# Shaping a minibinder against a nucleotidyl transferase domain protein

Our target is a polymerase nucleotidyl transferase domain-containing protein from Actinomycetes: MADKVTIDTKALAEACARFGVARLRVFGSVLTDHFDPYTSDIDFLVDFQAGRNDRFADFFGLQDELTRIFGRKIDLVVAESVKNPYFKSSVLRGAEDVYAA

We start from this 80-residue minibinder: MSLKEELEEALEKFKALLNEPGMEEKMKKAGGNYVIHASFAELVEEVLEHGDDLDDEDLRSIIKFLRRLIKIHEKVLAAN

Backbone model:
Amino acid sequence: MADKVTIDTKALAEACARFGVARLRVFGSVLTDHFDPYTSDIDFLVDFQAGRNDRFADFFGLQDELTRIFGRKIDLVVAESVKNPYFKSSVLRGAEDVYAA
Amino acid sequence: MSLKEELEEALEKFKALLNEPGMEEKMKKAGGNYVIHASFAELVEEVLEHGDDLDDEDLRSIIKFLRRLIKIHEKVLAAN
Repeated sequence: MADKVTIDTKALAEACARFGVARLRVFGSVLTDHFDPYTSDIDFLVDFQAGRNDRFADFFGLQDELTRIFGRKIDLVVAESVKNPYFKSSVLRGAEDVYAA
Repeated sequence: MSLKEELEEALEKFKALLNEPGMEEKMKKAGGNYVIHASFAELVEEVLEHGDDLDDEDLRSIIKFLRRLIKIHEKVLAAN
């Protein structure tokens, strides 16, 4: 991932802490040869810490900050909300950590 | 119409689009991400089912995002 996209790791850690992220991973095209460093979206898989008071404020707040940090459209998936175990297993097989609380 | 009713209407419309025959394959061919979008619908459904408190700001944000996803999927469907 770092070879394809410059990451402000301090800003990323601050955003994750602000919105109660336990773990943030990347998956999808950013990990492949099909990724265009100038135009491709970045797909994130997020695990939020337990006891969050407003899941959607965390979701949209994190989405906005990731868009600002990476300077492009991002897609954000809450790991817990994915109910299809085959899809979840497929995504997790290739996902790479970018933050852990 | 209340914001909660608007959310429910948008959610049901989006679920119908997700269930259109071949929608996943069409979205993939267009470079979109069907599974990511479907996972957001699942999140909204879970919150509504469990009666979590949603303030008006949450409702507006969810409605806006669902409407954007609807537009994306309608455009892909119309192209095929």

Let's walk across the site. One target helix displays three phenylalanines, F56, F59 and F60, with charged D54 and R55 alongside. A target strand contributes V77 and V78, and beyond it lies a mixed polar and greasy stretch from E80 to F87. The binder faces all this mainly with helices 3 and 4.

Every structure and outcome here is computed by a predictive model, and none is measured. Each round makes substitutions in the best design so far, which I'll call the parent.

## The phenylalanine patch and its rim

We begin with I62A, in binder helix 4, where isoleucine rests against target F56 and F60. Relative to the parent, this makes a far better predicted binder, and we keep it. Alanine still touches both rings, while binder L7 now reaches target F56 and binder L43 reaches target F59, though a few other contacts go. The smaller side chain probably lets the helices settle more comfortably.

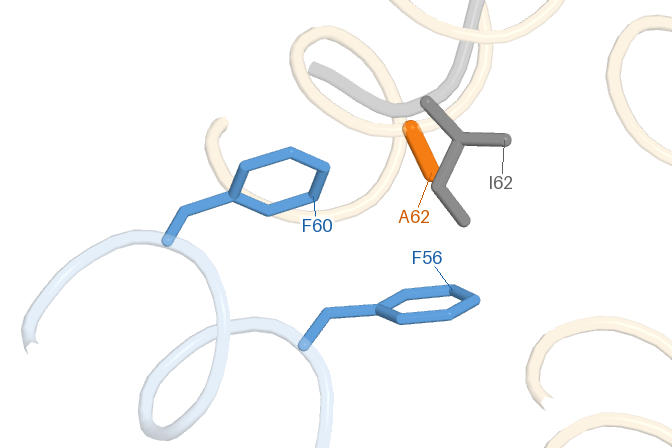
I62A beside target F56 and F60, with the old side chain gray, the new one orange and target residues blue. Throughout, dashed lines are the polar contacts of just the one model drawn; the text goes by what most predictions agree on, which may be fewer bonds.

Next is L43F, in helix 3, where the parent's leucine lies against target F59. This variant is predicted to bind more strongly, and it becomes the parent. The new ring spans target R55, F56, F59 and V78, suggesting that it fills space leucine leaves open.

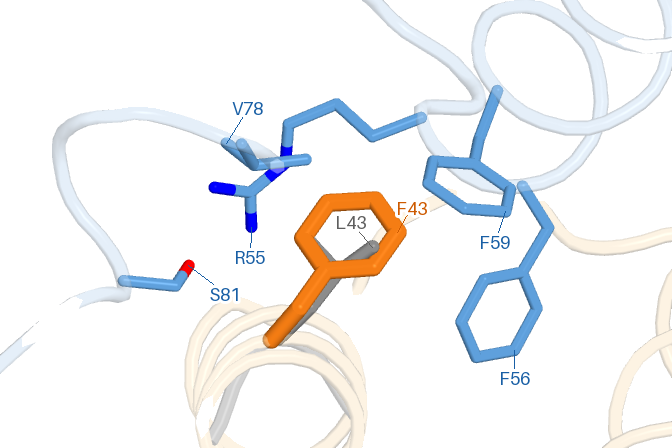
L43F with target R55, F56, F59, V78 and S81.

Now take D58S, in helix 4. The aspartate touches target A57 and D54, bringing two negative charges close. According to the prediction, the variant binds about as well as the parent, which stays. Serine hydrogen-bonds to target D54 and touches target F56, but binder A62 loses target F60, perhaps offsetting the benefit.

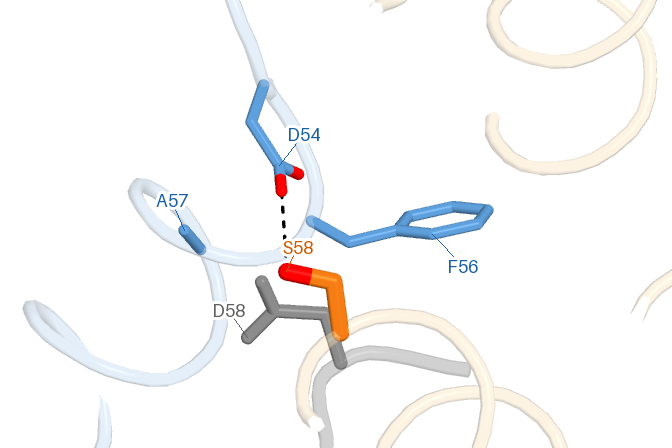
D58S with target D54, F56 and A57.

This round combines I36L+L54S+D58S. Besides that aspartate, it replaces helix 3's I36, which touches target F27 and V77, and the binder loop's L54, which touches target D54 and F56. The result is a roughly equivalent predicted binder, and we set it aside. L36 meets target D75 and V77, S54 only grazes the surface, and S58 hydrogen-bonds to target D54 and the A57 backbone. Gains and losses may cancel.

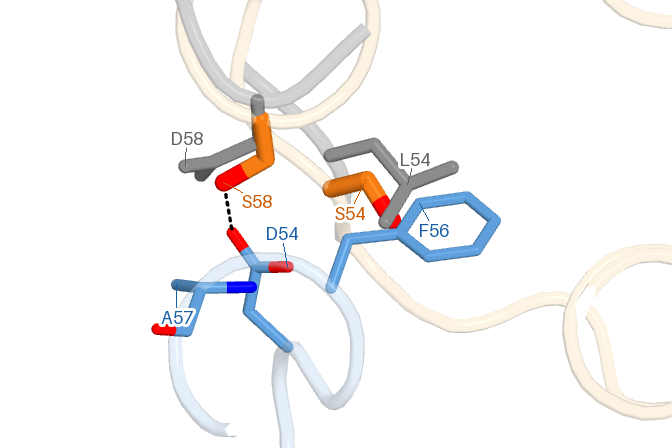
D58S and L54S with target D54, F56 and A57.

## The target's strand and nearby loops

Consider S39N+L54R+L59W. In helix 3, S39 sits against target V82; L54 covers target D54 and F56, and L59 in helix 4 just brushes that ring. We expect weaker binding from this variant, so the parent stands. N39 hydrogen-bonds to the backbone of target V78 and W59 meets target F56, but R54 hardly engages, and salt bridges from binder E46 to target K83 and binder D52 to target R55 disappear. We can't assign the loss to any one substitution.

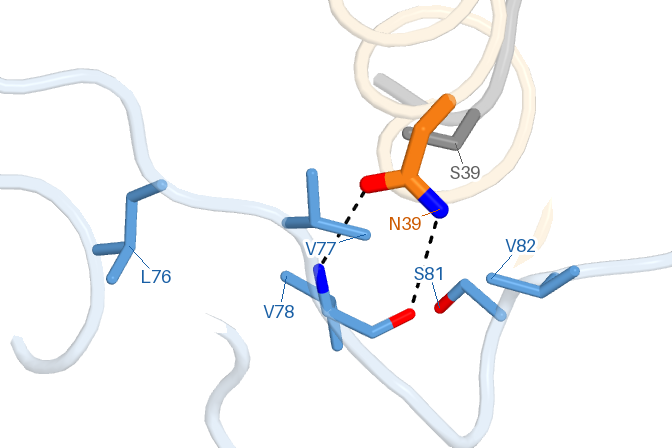
S39N with target L76, V77, V78, S81 and V82.

S39K changes only that serine beside target V82. The prediction has it binding far worse, and we drop it. Lysine lands on target V77 and the whole binder shifts, taking its V35 off target N84 and F87 and its L7 off target F56. A long, charged side chain apparently doesn't fit here.

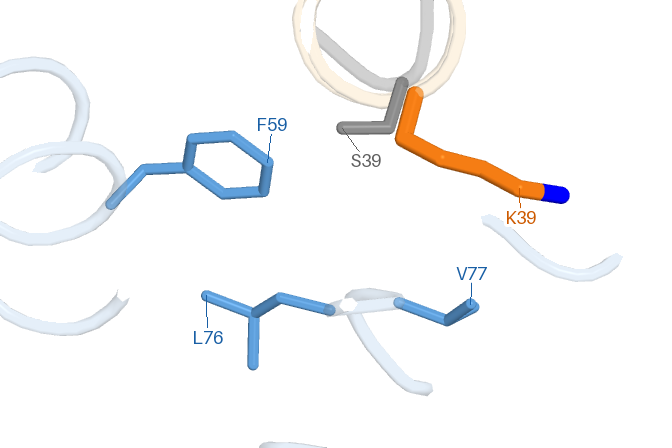
S39K with target F59, L76 and V77, the old binder laid onto the new pose.

Now V35H+D52S+D58S. V35, in helix 3, touches target N84 and F87. The binder loop's D52 touches target N53 and D54 and forms a salt bridge and backbone hydrogen bond with target R55, while D58 still faces target D54. Together, the substitutions make a better predicted binder, and all three carry forward.

Histidine keeps valine's partners, S52 makes no lasting contact, and S58 hydrogen-bonds to target D54. Removing negative charge near that aspartate may help, but D58S alone makes no clear difference, so the credit belongs to the combination.

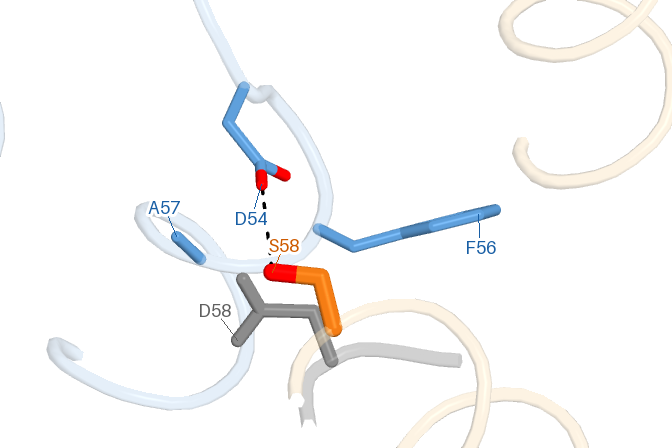
D58S, one of this round's substitutions, with target D54, F56 and A57.

## Around target F56

F43I replaces the binder ring that spans target R55, F56, F59 and V78. This variant is predicted to show weaker binding than the parent, so we retain phenylalanine. Isoleucine touches target V78 and S81 and leaves the aromatic patch, probably because it lacks the ring's reach and broad face.

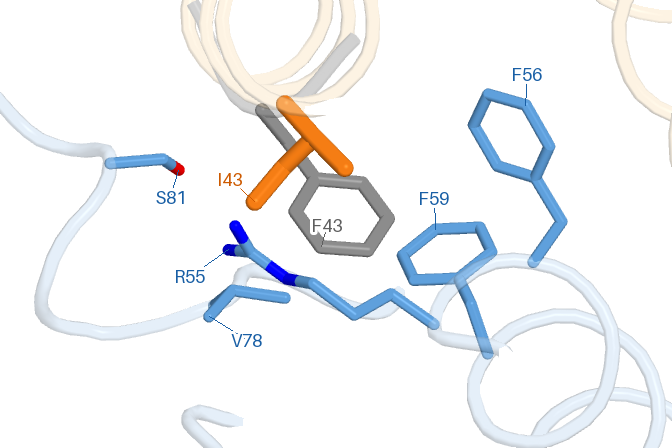
F43I with target R55, F56, F59, V78 and S81.

With L54F, we return to the loop leucine lying on target D54 and F56. According to the prediction, binding is essentially unchanged, and leucine stays. Phenylalanine keeps only target F56, so the extra bulk seems to buy little.

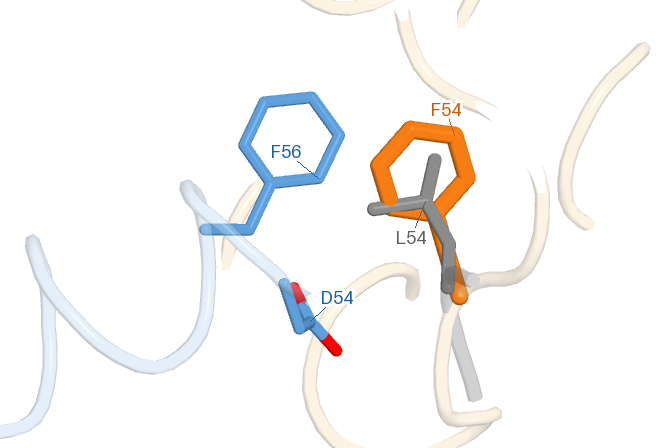
L54F with target D54 and F56.

What about L59F, at the helix 4 leucine that skims target F56? It makes an equivalent predicted binder, and we don't adopt it. The ring finds no consistent partner on the target, suggesting a peripheral position.

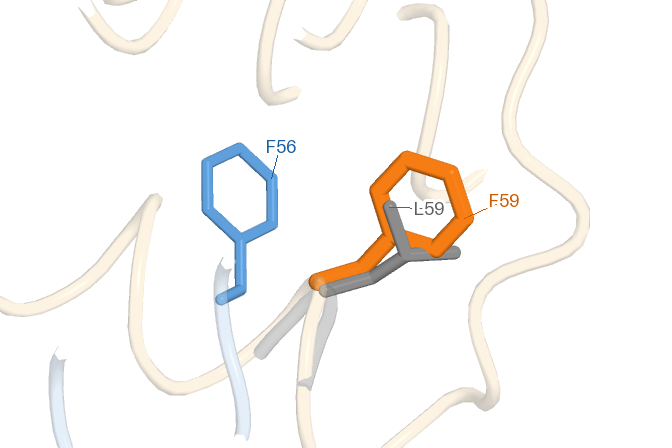
L59F with target F56.

S58W replaces the serine that hydrogen-bonds to target D54 and touches target F56. We expect binding on par with the parent, which remains. Tryptophan spreads over target F56, A57 and F60, plausibly trading the hydrogen bond for packing of similar value.

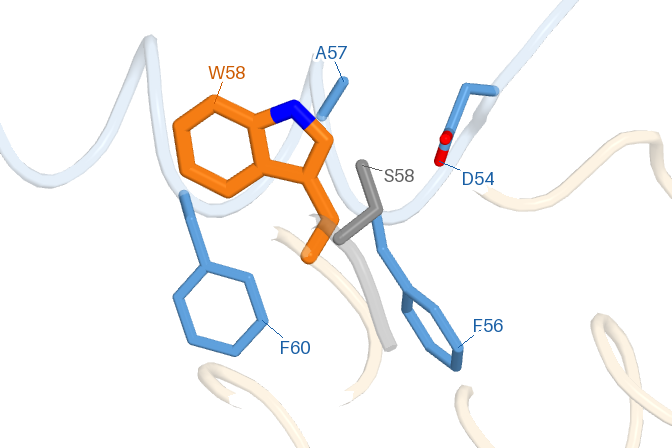
S58W with target D54, F56, A57 and F60.

## Along binder helix 3

S39T adds a methyl group to a serine that now only grazes target V77, S81, V82 and F87. The variant is predicted to bind much like the parent, so serine stays. Threonine sits against target V77, S81 and V82; there seems to be room for a small addition, but no reward.

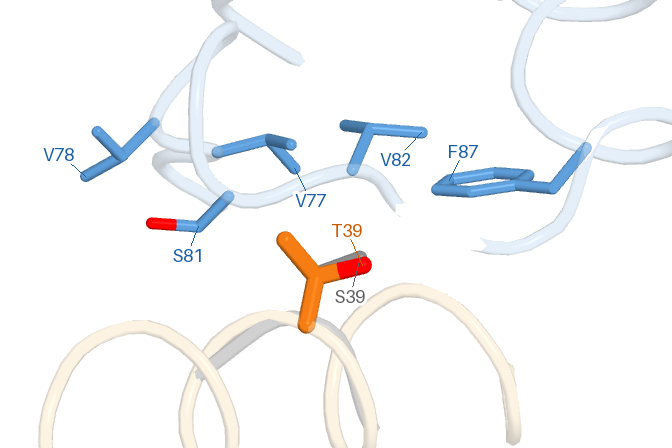
S39T with target V77, V78, S81, V82 and F87.

Next comes L7W+F43L+V47F. L7, in helix 1, touches target F56; V47, in helix 3, touches target R55 and F56; and F43 covers both, plus target F59 and V78. Relative to the parent, this makes a far poorer predicted binder, and we discard it.

W7 and F47 keep their predecessors' partners, but L43 loses target R55 and F59. That agrees with the earlier preference for phenylalanine, although the two bulky newcomers might also crowd target F56.

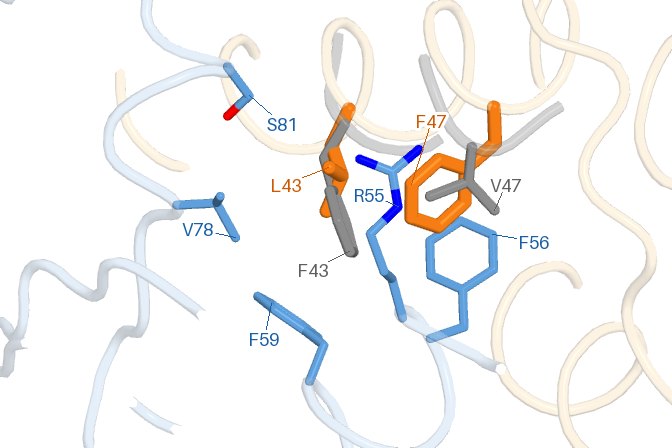
F43L and V47F with target R55, F56, F59, V78 and S81.

In H35Y+E46N+S52E, the old histidine touches target N84 and F87, and S52 has no regular partner. E46 forms a salt bridge with target K83 and a hydrogen bond with target S81, close to the target's negative E80. Binding is expected to match that of the parent, which we keep. Y35 retains histidine's contacts, while target R55 gains a hydrogen bond from N46 and a salt bridge from E52. One polar network seems to substitute for another.

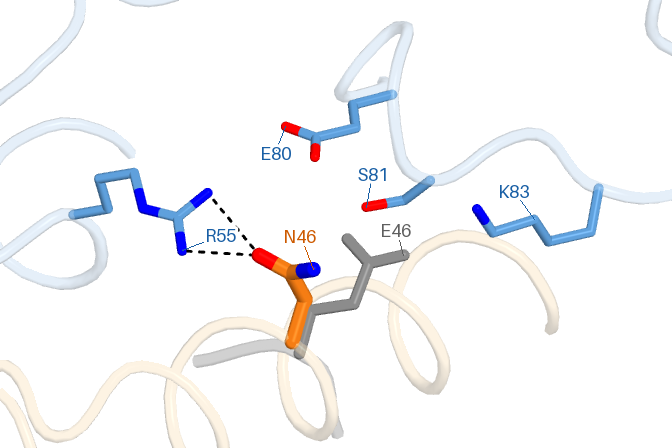
E46N with target R55, E80, S81 and K83.

N33D+H35R+D53E changes that same histidine and two binder loop residues: N33, hydrogen-bonded to target D75, and D53, lightly touching target N53 and D54. According to the prediction, binding hardly changes, and the parent stays. D33 loses its contact, perhaps through charge repulsion, while R35 and E53 keep the old partners. The hydrogen bond may be dispensable.

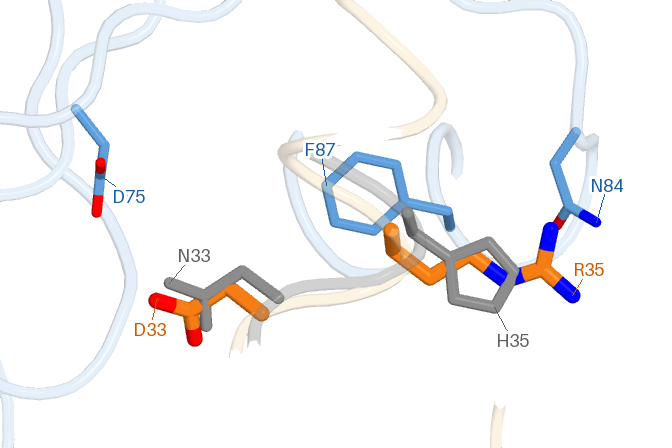
H35R and N33D with target D75, N84 and F87.

E46D shortens the glutamate that engages target S81 and K83. It gives an equivalent predicted binder and isn't carried forward. Aspartate pairs with target R55 instead, still near target E80, so the two salt bridges appear interchangeable.

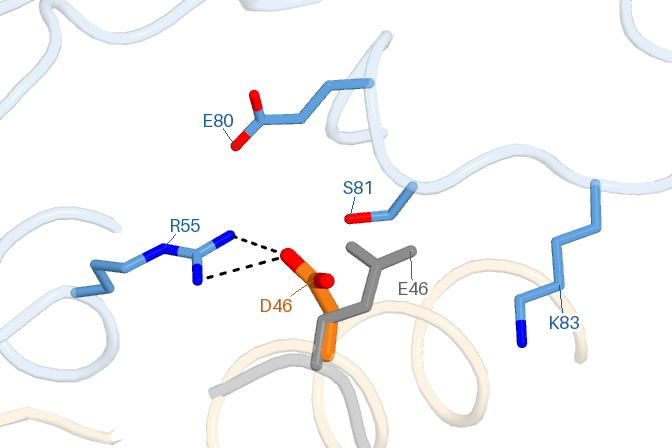
E46D with target R55, E80, S81 and K83.

## The whole interface

The best design carries V35H+L43F+D52S+D58S+I62A and is predicted to bind far better than the start, with a confidently modelled interface. Here is its sequence: MSLKEELEEALEKFKALLNEPGMEEKMKKAGGNYHIHASFAEFVEEVLEHGSDLDDESLRSAIKFLRRLIKIHEKVLAAN

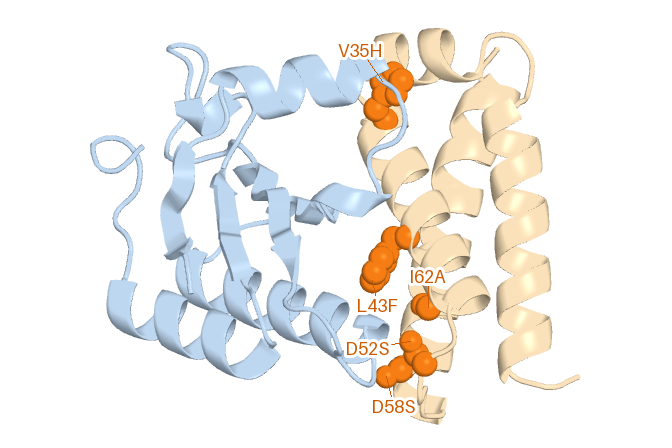
The final complex, with the target pale blue, the binder pale orange and side chains that differ from the start as orange spheres.

So what does this target want? The predictions favor a fitted hydrophobic cover over its F56, F59 and F60: phenylalanine at binder position 43 and a small alanine at 62, surrounded by binder L7, F40, V44, V47 and F65. Binder position 39 does best kept small, as serine or threonine.

At the rim, they favor binder H35, S52 and S58 as a set, though each tolerates alternatives, and binder position 46 can switch polar partners. They argue against an aliphatic residue at 43, isoleucine's bulk at 62 and lysine at 39. Adding aromatic rings at binder 54, 58 or 59 brings no predicted gain, so what counts is where a ring goes.